The target is a CIA30 family protein from a Xanthomonadales bacterium.

Target sequence: MNLLFLTLAAVSGMIGLELNPQAWRTVNDGVMGGVSSGQVTASDDGLRFSGELSLENNGGFASARRPISEDLSAAQAVRISVRGDGRRYQLRLRQDGRFDGIAWRAHFETGPDWQDIEIPLAAFEPVYRGRPVPDAGKLEPARLRQLGLMLADGTPGAFHVELRAIDFLAEASSSEP

Starting binder, a 63-residue helical minibinder: MSEEDEKAYEEAKRLYREAYGREPTDEELYEFLKSQMKKPLNPFYREILSYYLQVLEERKRRQ

Backbone model:
């Protein structure tokens, strides 16, 4: 008779990012005349990214990003706690200080209730100047320098998404409600 | 300017050099980036160019 006590595997090596709105910078699609806007503000549970998307000039994006100064060298996955407007957003990671370098992206969908979404770092897709570059090799967590949010789903109008946690995990784990 | 902004400025100048083979002035760079923004762009590349323009506008205000 095997008496196995299955202990819940402790989530070790978790690093939660601070959700300080002042650490975030937005990129305005409206530098050339003000067509899309976004802002990051405090919310009751964390931070809120919101604004208005416009498709004028064959484009349409809203983005915000923060630096990463935390040591994420052990990370294997990122888990976000999020709710929003039902739109599809991107989580974006960058490894160096070059803004036109490779960005590593993963999509996530939102709904009206808080949900935890875990994305393995290996599932992030490398892109360069908007083009997939599948031969770019693997994302190296020790080199992570920036995390961003982007909306570019092709639908004009108001948007909002809230985050109450962004946690980097040393090992992939089951979701917890 | 932050270190990230300085690197973005250098990257924007590299984009100009790819097109014209010489160093831009800040005004030449600004006008070049504005001209690129008039083309159909995927939104991810448009984000990059928008950030470069923001950095150039910040530089102008500090001068």
């Amino acid at each position: 008779m095997n008496l196995l006590f299955l202990t819940l595997a402790a989530v070790s090596g978790m690093i939660g990012l601070e959700l300080n709105p002042q650490a975030w910078r937005t990129v305005n699609d409206g530098v050339m005349g003000g067509v899309s806007s976004g802002q990051v503000t405090a919310s009751d549970d964390g931070l809120r990214f919101s604004g208005e998307l416009s498709l004028e000039n064959n484009g349409g994006f809203a983005s915000a990003r923060r630096p990463i100064s935390e040591d994420l060298s052990a990370a294997q996955a990122v888990r976000i706690s999020v709710r929003g407007d039902g739109r599809r957003y991107q989580l974006r990671l960058r490894q160096d200080g070059r803004f036109d370098g490779i960005a590593w992206r993963a999509h996530f969908e939102t709904g009206p209730d808080w949900q935890d979404i875990e994305i393995p770092l290996a599932a992030f897709e490398p892109v360069y100047r908007g083009r997939p570059v599948p031969d770019a090799g693997k994302l190296e967590p020790a080199r992570l320098r920036q995390l961003g949010l982007m909306l570019a789903d092709g639908t004009p109008g108001a948007f909002h998404v809230e985050l109450r946690a962004i946690d980097f995990l040393a090992e992939a784990s089951s979701s917890e409600p | 300017m932050s270190e990230e902004d300085e690197k973005a400025y250098e990257e924007a100048k590299r984009l100009y050099r790819e097109a014209y083979g010489r160093e831009p002035t800040d005004e030449e760079l600004y006008e070049f980036l504005k001209s690129q923004m008039k083309k159909p762009l995927n939104p991810f590349y448009r984000e990059i160019l928008s950030y470069y323009l923001q950095v150039l506008e910040e530089r102008k205000r500090r001068q």

The site combines strands carrying R65, R92, R94 and M150 with loops carrying V27, D29, F61, F99, D100 and R129, so it offers both hydrophobic and charged side chains. The binder meets it mainly through helices 1 and 3. All structures and binding outcomes here are computed, not measured. Below, residues belong to the binder unless marked as the target's, and the reference is the best design so far.

## Variant 1

R46->Q, L53->N and E57->K, all in helix 3, are predicted to bind more weakly than the starting design. No reliable pose emerges. Glutamine cannot keep R46's salt bridge to target D29, and asparagine is a poor substitute for leucine against target V31 and M32; either could matter.

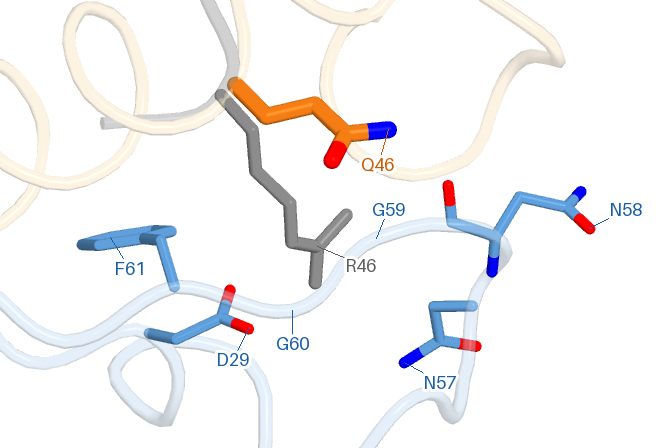
R46->Q overlaid on the earlier pose near target D29 and F61, with the old side chain gray, the new orange and target residues blue. Throughout, dashed lines are the polar contacts of just the one model drawn; the text counts only contacts that most of the models share.

## Variant 2

With E4->D and L41->N, the binder is expected to gain affinity. The shorter acid in helix 1 gives up a salt bridge to target R65 and a hydrogen bond to target Q146, while loop position 41 still only grazes target N58. These contacts do not explain the gain. This becomes the reference.

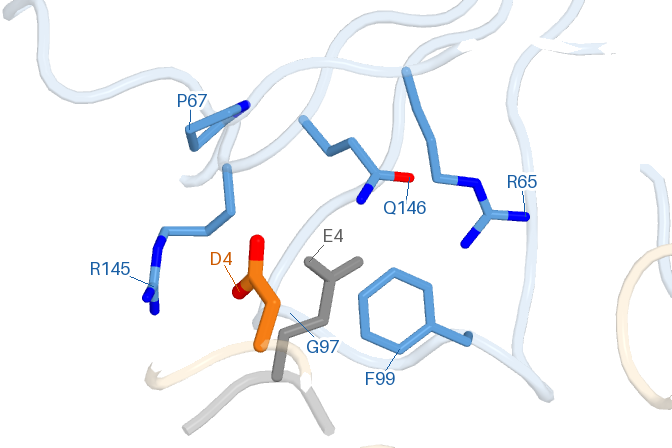
E4->D near target R65, P67 and Q146.

## Variant 3

N42->P and R46->E severely undermine the modelled interaction. The pose is uncertain, but proline removes the loop side chain that hydrogen-bonds to target R129's backbone, and glutamate probably repels target D29, the arginine's former partner.

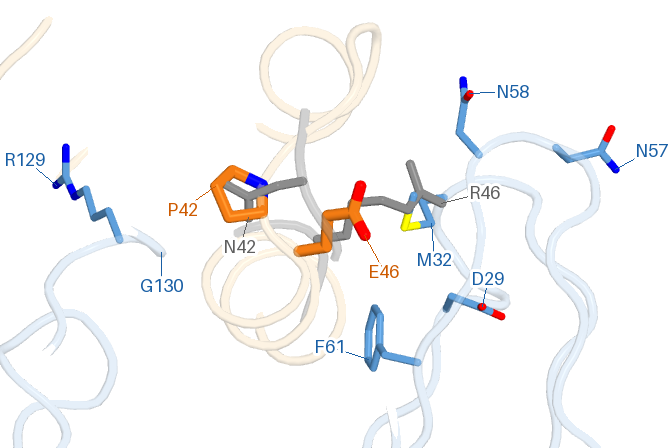
R46->E and N42->P with target D29, F61 and R129.

## Variant 4

Y45->G, S50->R and E58->D greatly weaken predicted binding, leaving no dependable pose. Glycine removes the ring lying against target R129 and may loosen helix 3. Arginine may be too large for the serine's place beside target F61.

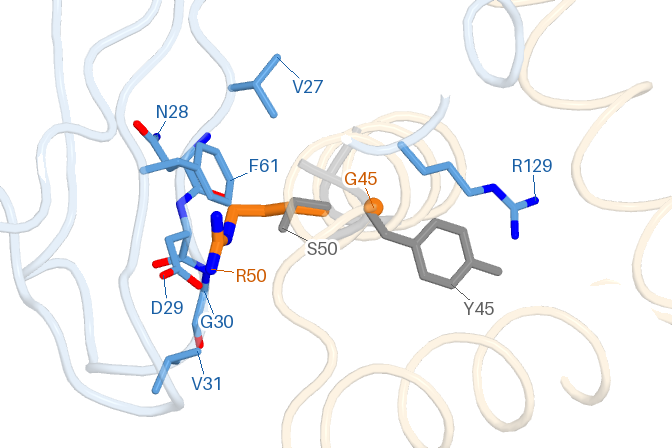
S50->R and Y45->G overlaid on the earlier pose, with target V27, F61 and R129.

## Variant 5

The binder bearing F44->L, Y45->W and Y51->F is predicted to hold about as well as the reference, which stays. Leucine keeps target G130 and M150 but loses R129 and A152. Tryptophan still covers target R129, and F51 retains target V27 and F99, suggesting that its hydroxyl is dispensable.

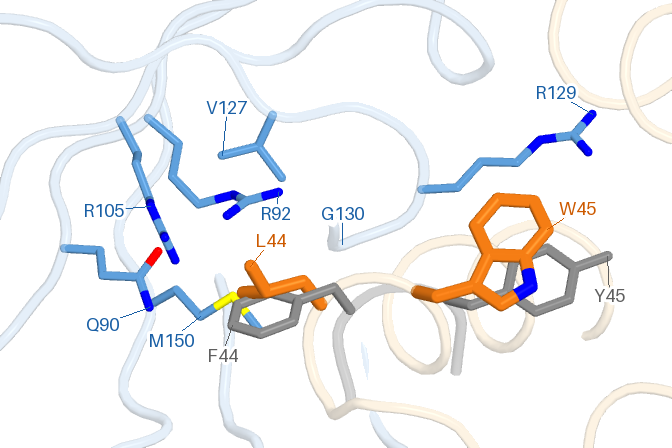
F44->L and Y45->W with target R129, G130 and M150.

## Variant 6

D4->F, D5->E and F44->D give tighter predicted binding. Where aspartate hardly reached the target, F4 packs against its R25, R65, R66, P67 and Q146. D44 trades hydrophobic contact for a salt bridge to target R92 and a hydrogen bond to target G130's backbone. Both plausibly help, although position 5 loses its bridge to target R25. All three carry forward.

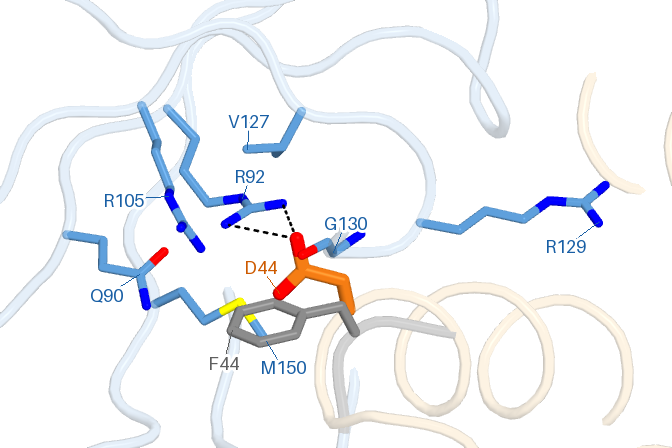
F44->D with target R92, R129 and G130.

## Variant 7

A8->S, Y30->R and Q54->M should raise affinity, according to the prediction. S8 brushes target F99, R30 makes no lasting contact, and M54 exchanges hydrogen bonds to the target backbone at T26 and N28 for packing on its R25. Meanwhile F4 moves against target R94 and R145, and K7 reaches target F99, so the benefit may be indirect. This is the new reference.

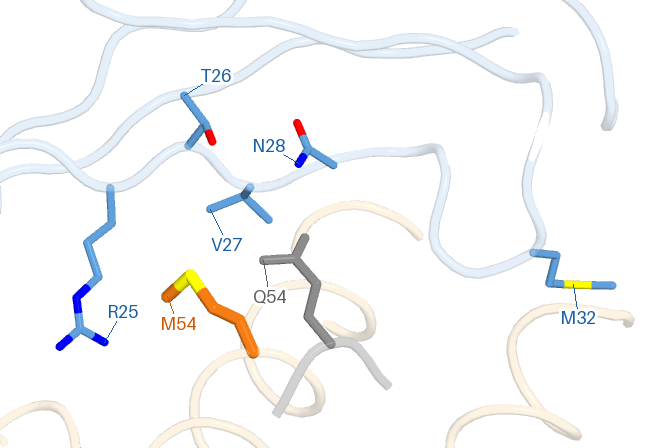
Q54->M with target R25, T26 and N28.

## Variant 8

With S2->E, E5->D and Y52->F, the computed interaction is undermined. Position 2 stays off the target. Position 5 loses the bridge to target R25 that it makes in the current reference, and F52, unable to hydrogen-bond to target F99's backbone, rests on target D100. The pose shifts, and F4 loses target R94, F99 and R145.

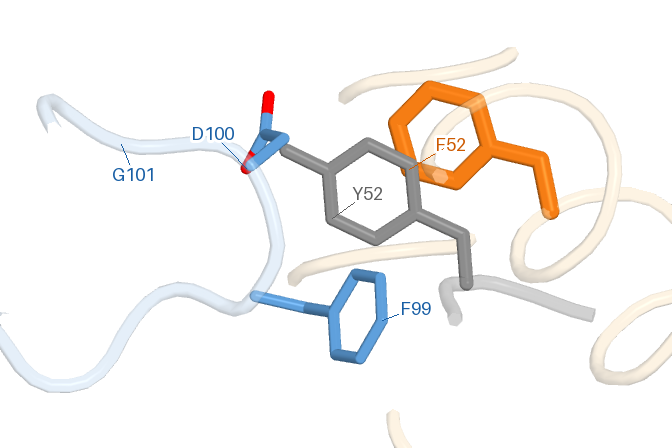
Y52->F with target F99 and D100.

## Variant 9

F4->R, N41->D and P43->A weaken modelled binding. R4 hydrogen-bonds to target G97's backbone but abandons target R94, R145 and Q146, a basic patch that probably suits a ring better than another cation. D41 makes no stable contact, and A43 only skims the surface where proline fitted against target G59, G60 and A152.

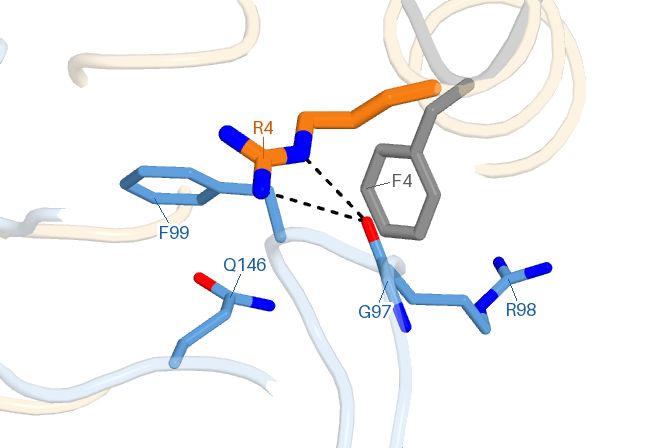
F4->R near target G97, F99 and Q146, with the old binder overlaid on the new pose.

## Variant 10

The binder carrying E5->D and K39->N is expected to hold less well than the reference. D5 keeps the bridge to target R25, and loop position 39 remains away from the target. K7 and E11 lose target F99, but the substituted residues' own contacts offer no explanation.

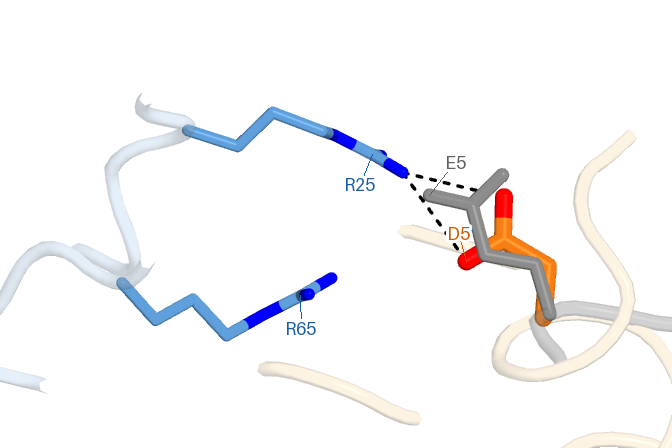
E5->D near target R25 and R65, with the old binder overlaid on the new pose.

## Variant 11

E11->Y, S50->K and L53->V give much weaker predicted binding. Without a credible pose, the cause is open. Tyrosine removes the acid beside target F99 and D100, valine shortens the side chain touching target V31, and lysine, like arginine earlier, may crowd position 50.

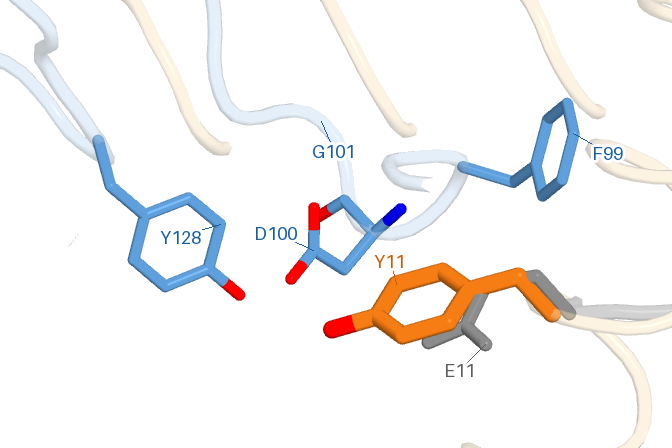
E11->Y overlaid on the earlier pose near target F99 and D100.

## Variant 12

K7->Y, S50->A and Y52->F are expected to cost a great deal of affinity. Y7 leaves target F99 for G97 and R98, hydrogen-bonding to the latter. A50 touches the target as lightly as serine did, and F52 again loses the backbone hydrogen bond. F4 also loses target R94, F99 and R145, which may outweigh Y7's new contacts.

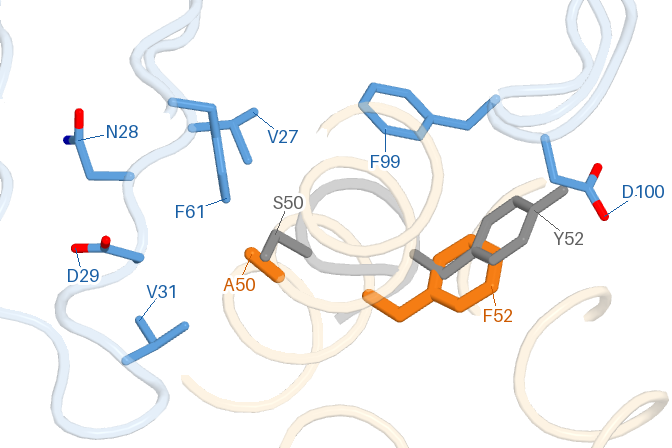
S50->A and Y52->F with target V27, F61, F99 and D100.

## Variant 13

E5->I, I48->E and R62->E undermine the predicted interaction. E48 gains a salt bridge to target R94 but gives up isoleucine's packing on target G101 and Y128, perhaps a poor trade given the cost of desolvating a charge. I5 cannot pair with target R25, and position 62 stays clear of the target.

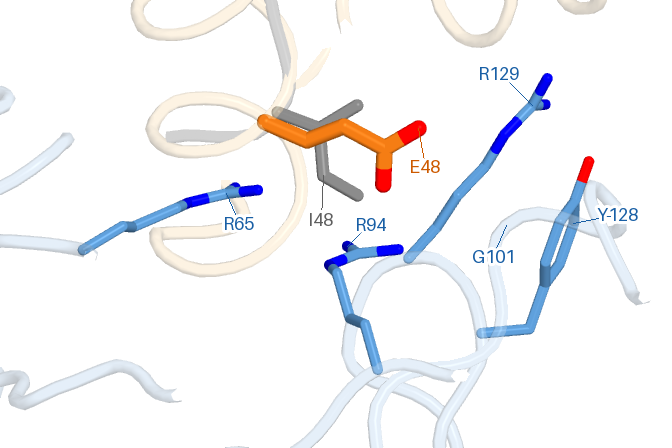
I48->E with target R94, G101 and Y128.

## Variant 14

E5->M, S8->I and P43->L sharply weaken computed binding. I8 packs on target F99, but M5 loses the bridge to target R25, and F4 slips off target R94 and R145. L43 keeps only target G60, suggesting that proline's compact ring fits better at the start of helix 3.

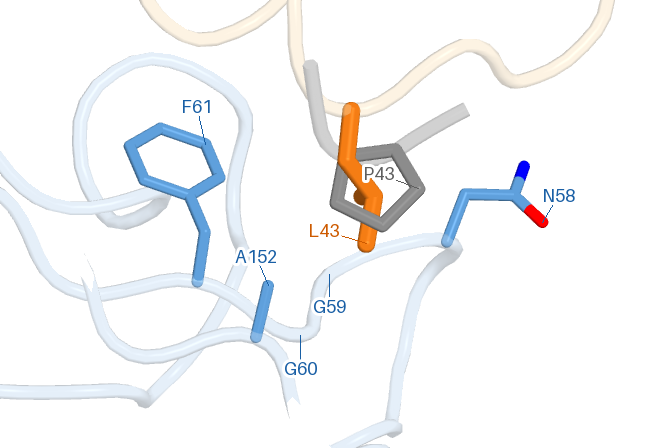
P43->L with target G59, G60 and A152.

## Variant 15

The binder bearing Y45->Q, R46->K and Y52->F is predicted to hold better than the reference. Q45 still packs on target R129, without tyrosine's hydrogen bond. K46 keeps target N57 and F61 but not the D29 salt bridge, and F52 again rests on target D100. The gain may arise in helix 1, where E3 now pairs with target R145 and both E3 and F4 reach target G97. All three substitutions are kept.

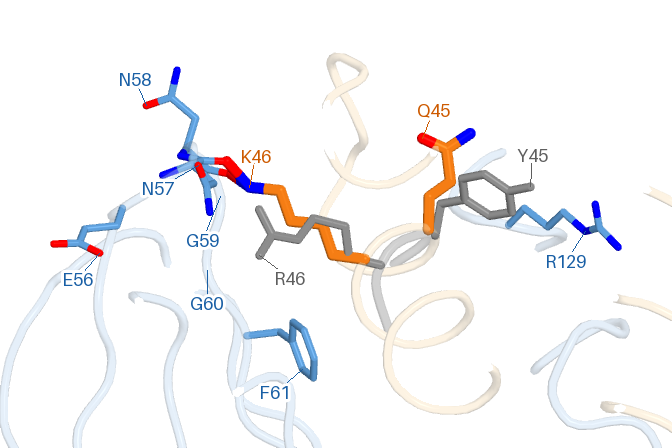
R46->K and Y45->Q with target N57, F61 and R129.

## Variant 16

E11->Y and P43->S give far weaker predicted binding. In the current reference, E11 bridges to target R98 and R129 despite lying near target D100. Tyrosine relieves that like-charge pairing but forfeits both bridges, while serine loosens the contact with target A152. Either loss could be responsible.

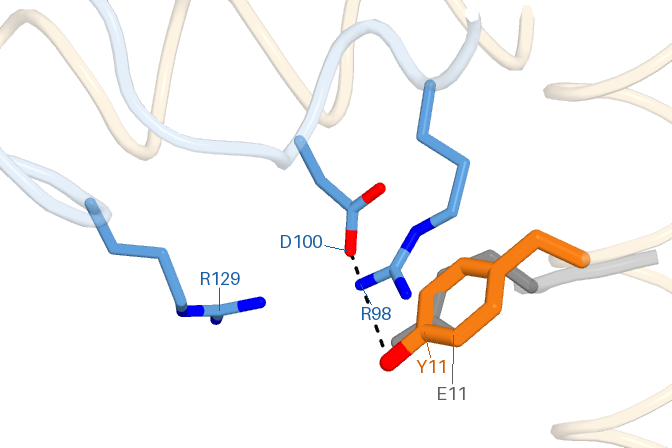
E11->Y with target R98, D100 and R129.

## What the target wants

The best design is variant 15, with a confidently modelled interface and much stronger predicted binding than the start.

Final sequence: MSEFEEKSYEEAKRLYREAYGREPTDEELREFLKSQMKKPNNPDQKEILSYFLMVLEERKRRQ

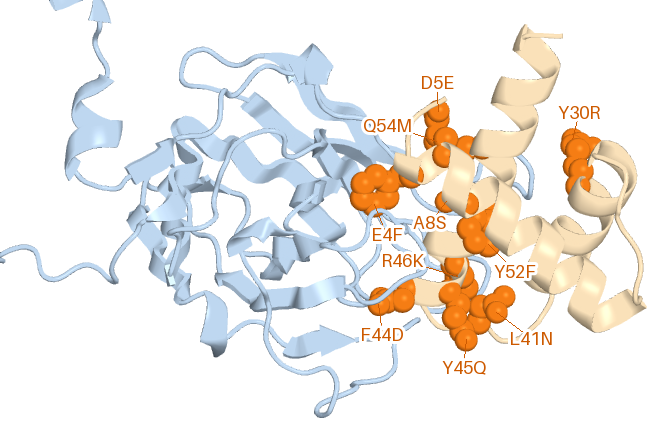
The final complex, with the target pale blue, the binder pale orange and side chains that differ from the start as orange spheres.

Since substitutions came in groups, individual preferences remain inferences. In helix 1, the predictions favor an aromatic ring at position 4 against target R94, F99 and R145, with acids at 3 and 11 meeting the target's arginines. In helix 3, they favor proline at 43, aspartate at 44 facing target R92, a basic residue at 46 over target F61, and hydrophobic packing at 48. E47, never varied, hydrogen-bonds to target S63, and a ring at 51 covers target V27 and F99. Positions 45 and 52 appear more flexible.

The predictions argue against an acid at 46 or 48, long basic side chains at 50, tyrosine at 11, replacing P43, and changes that pull F4 off its patch.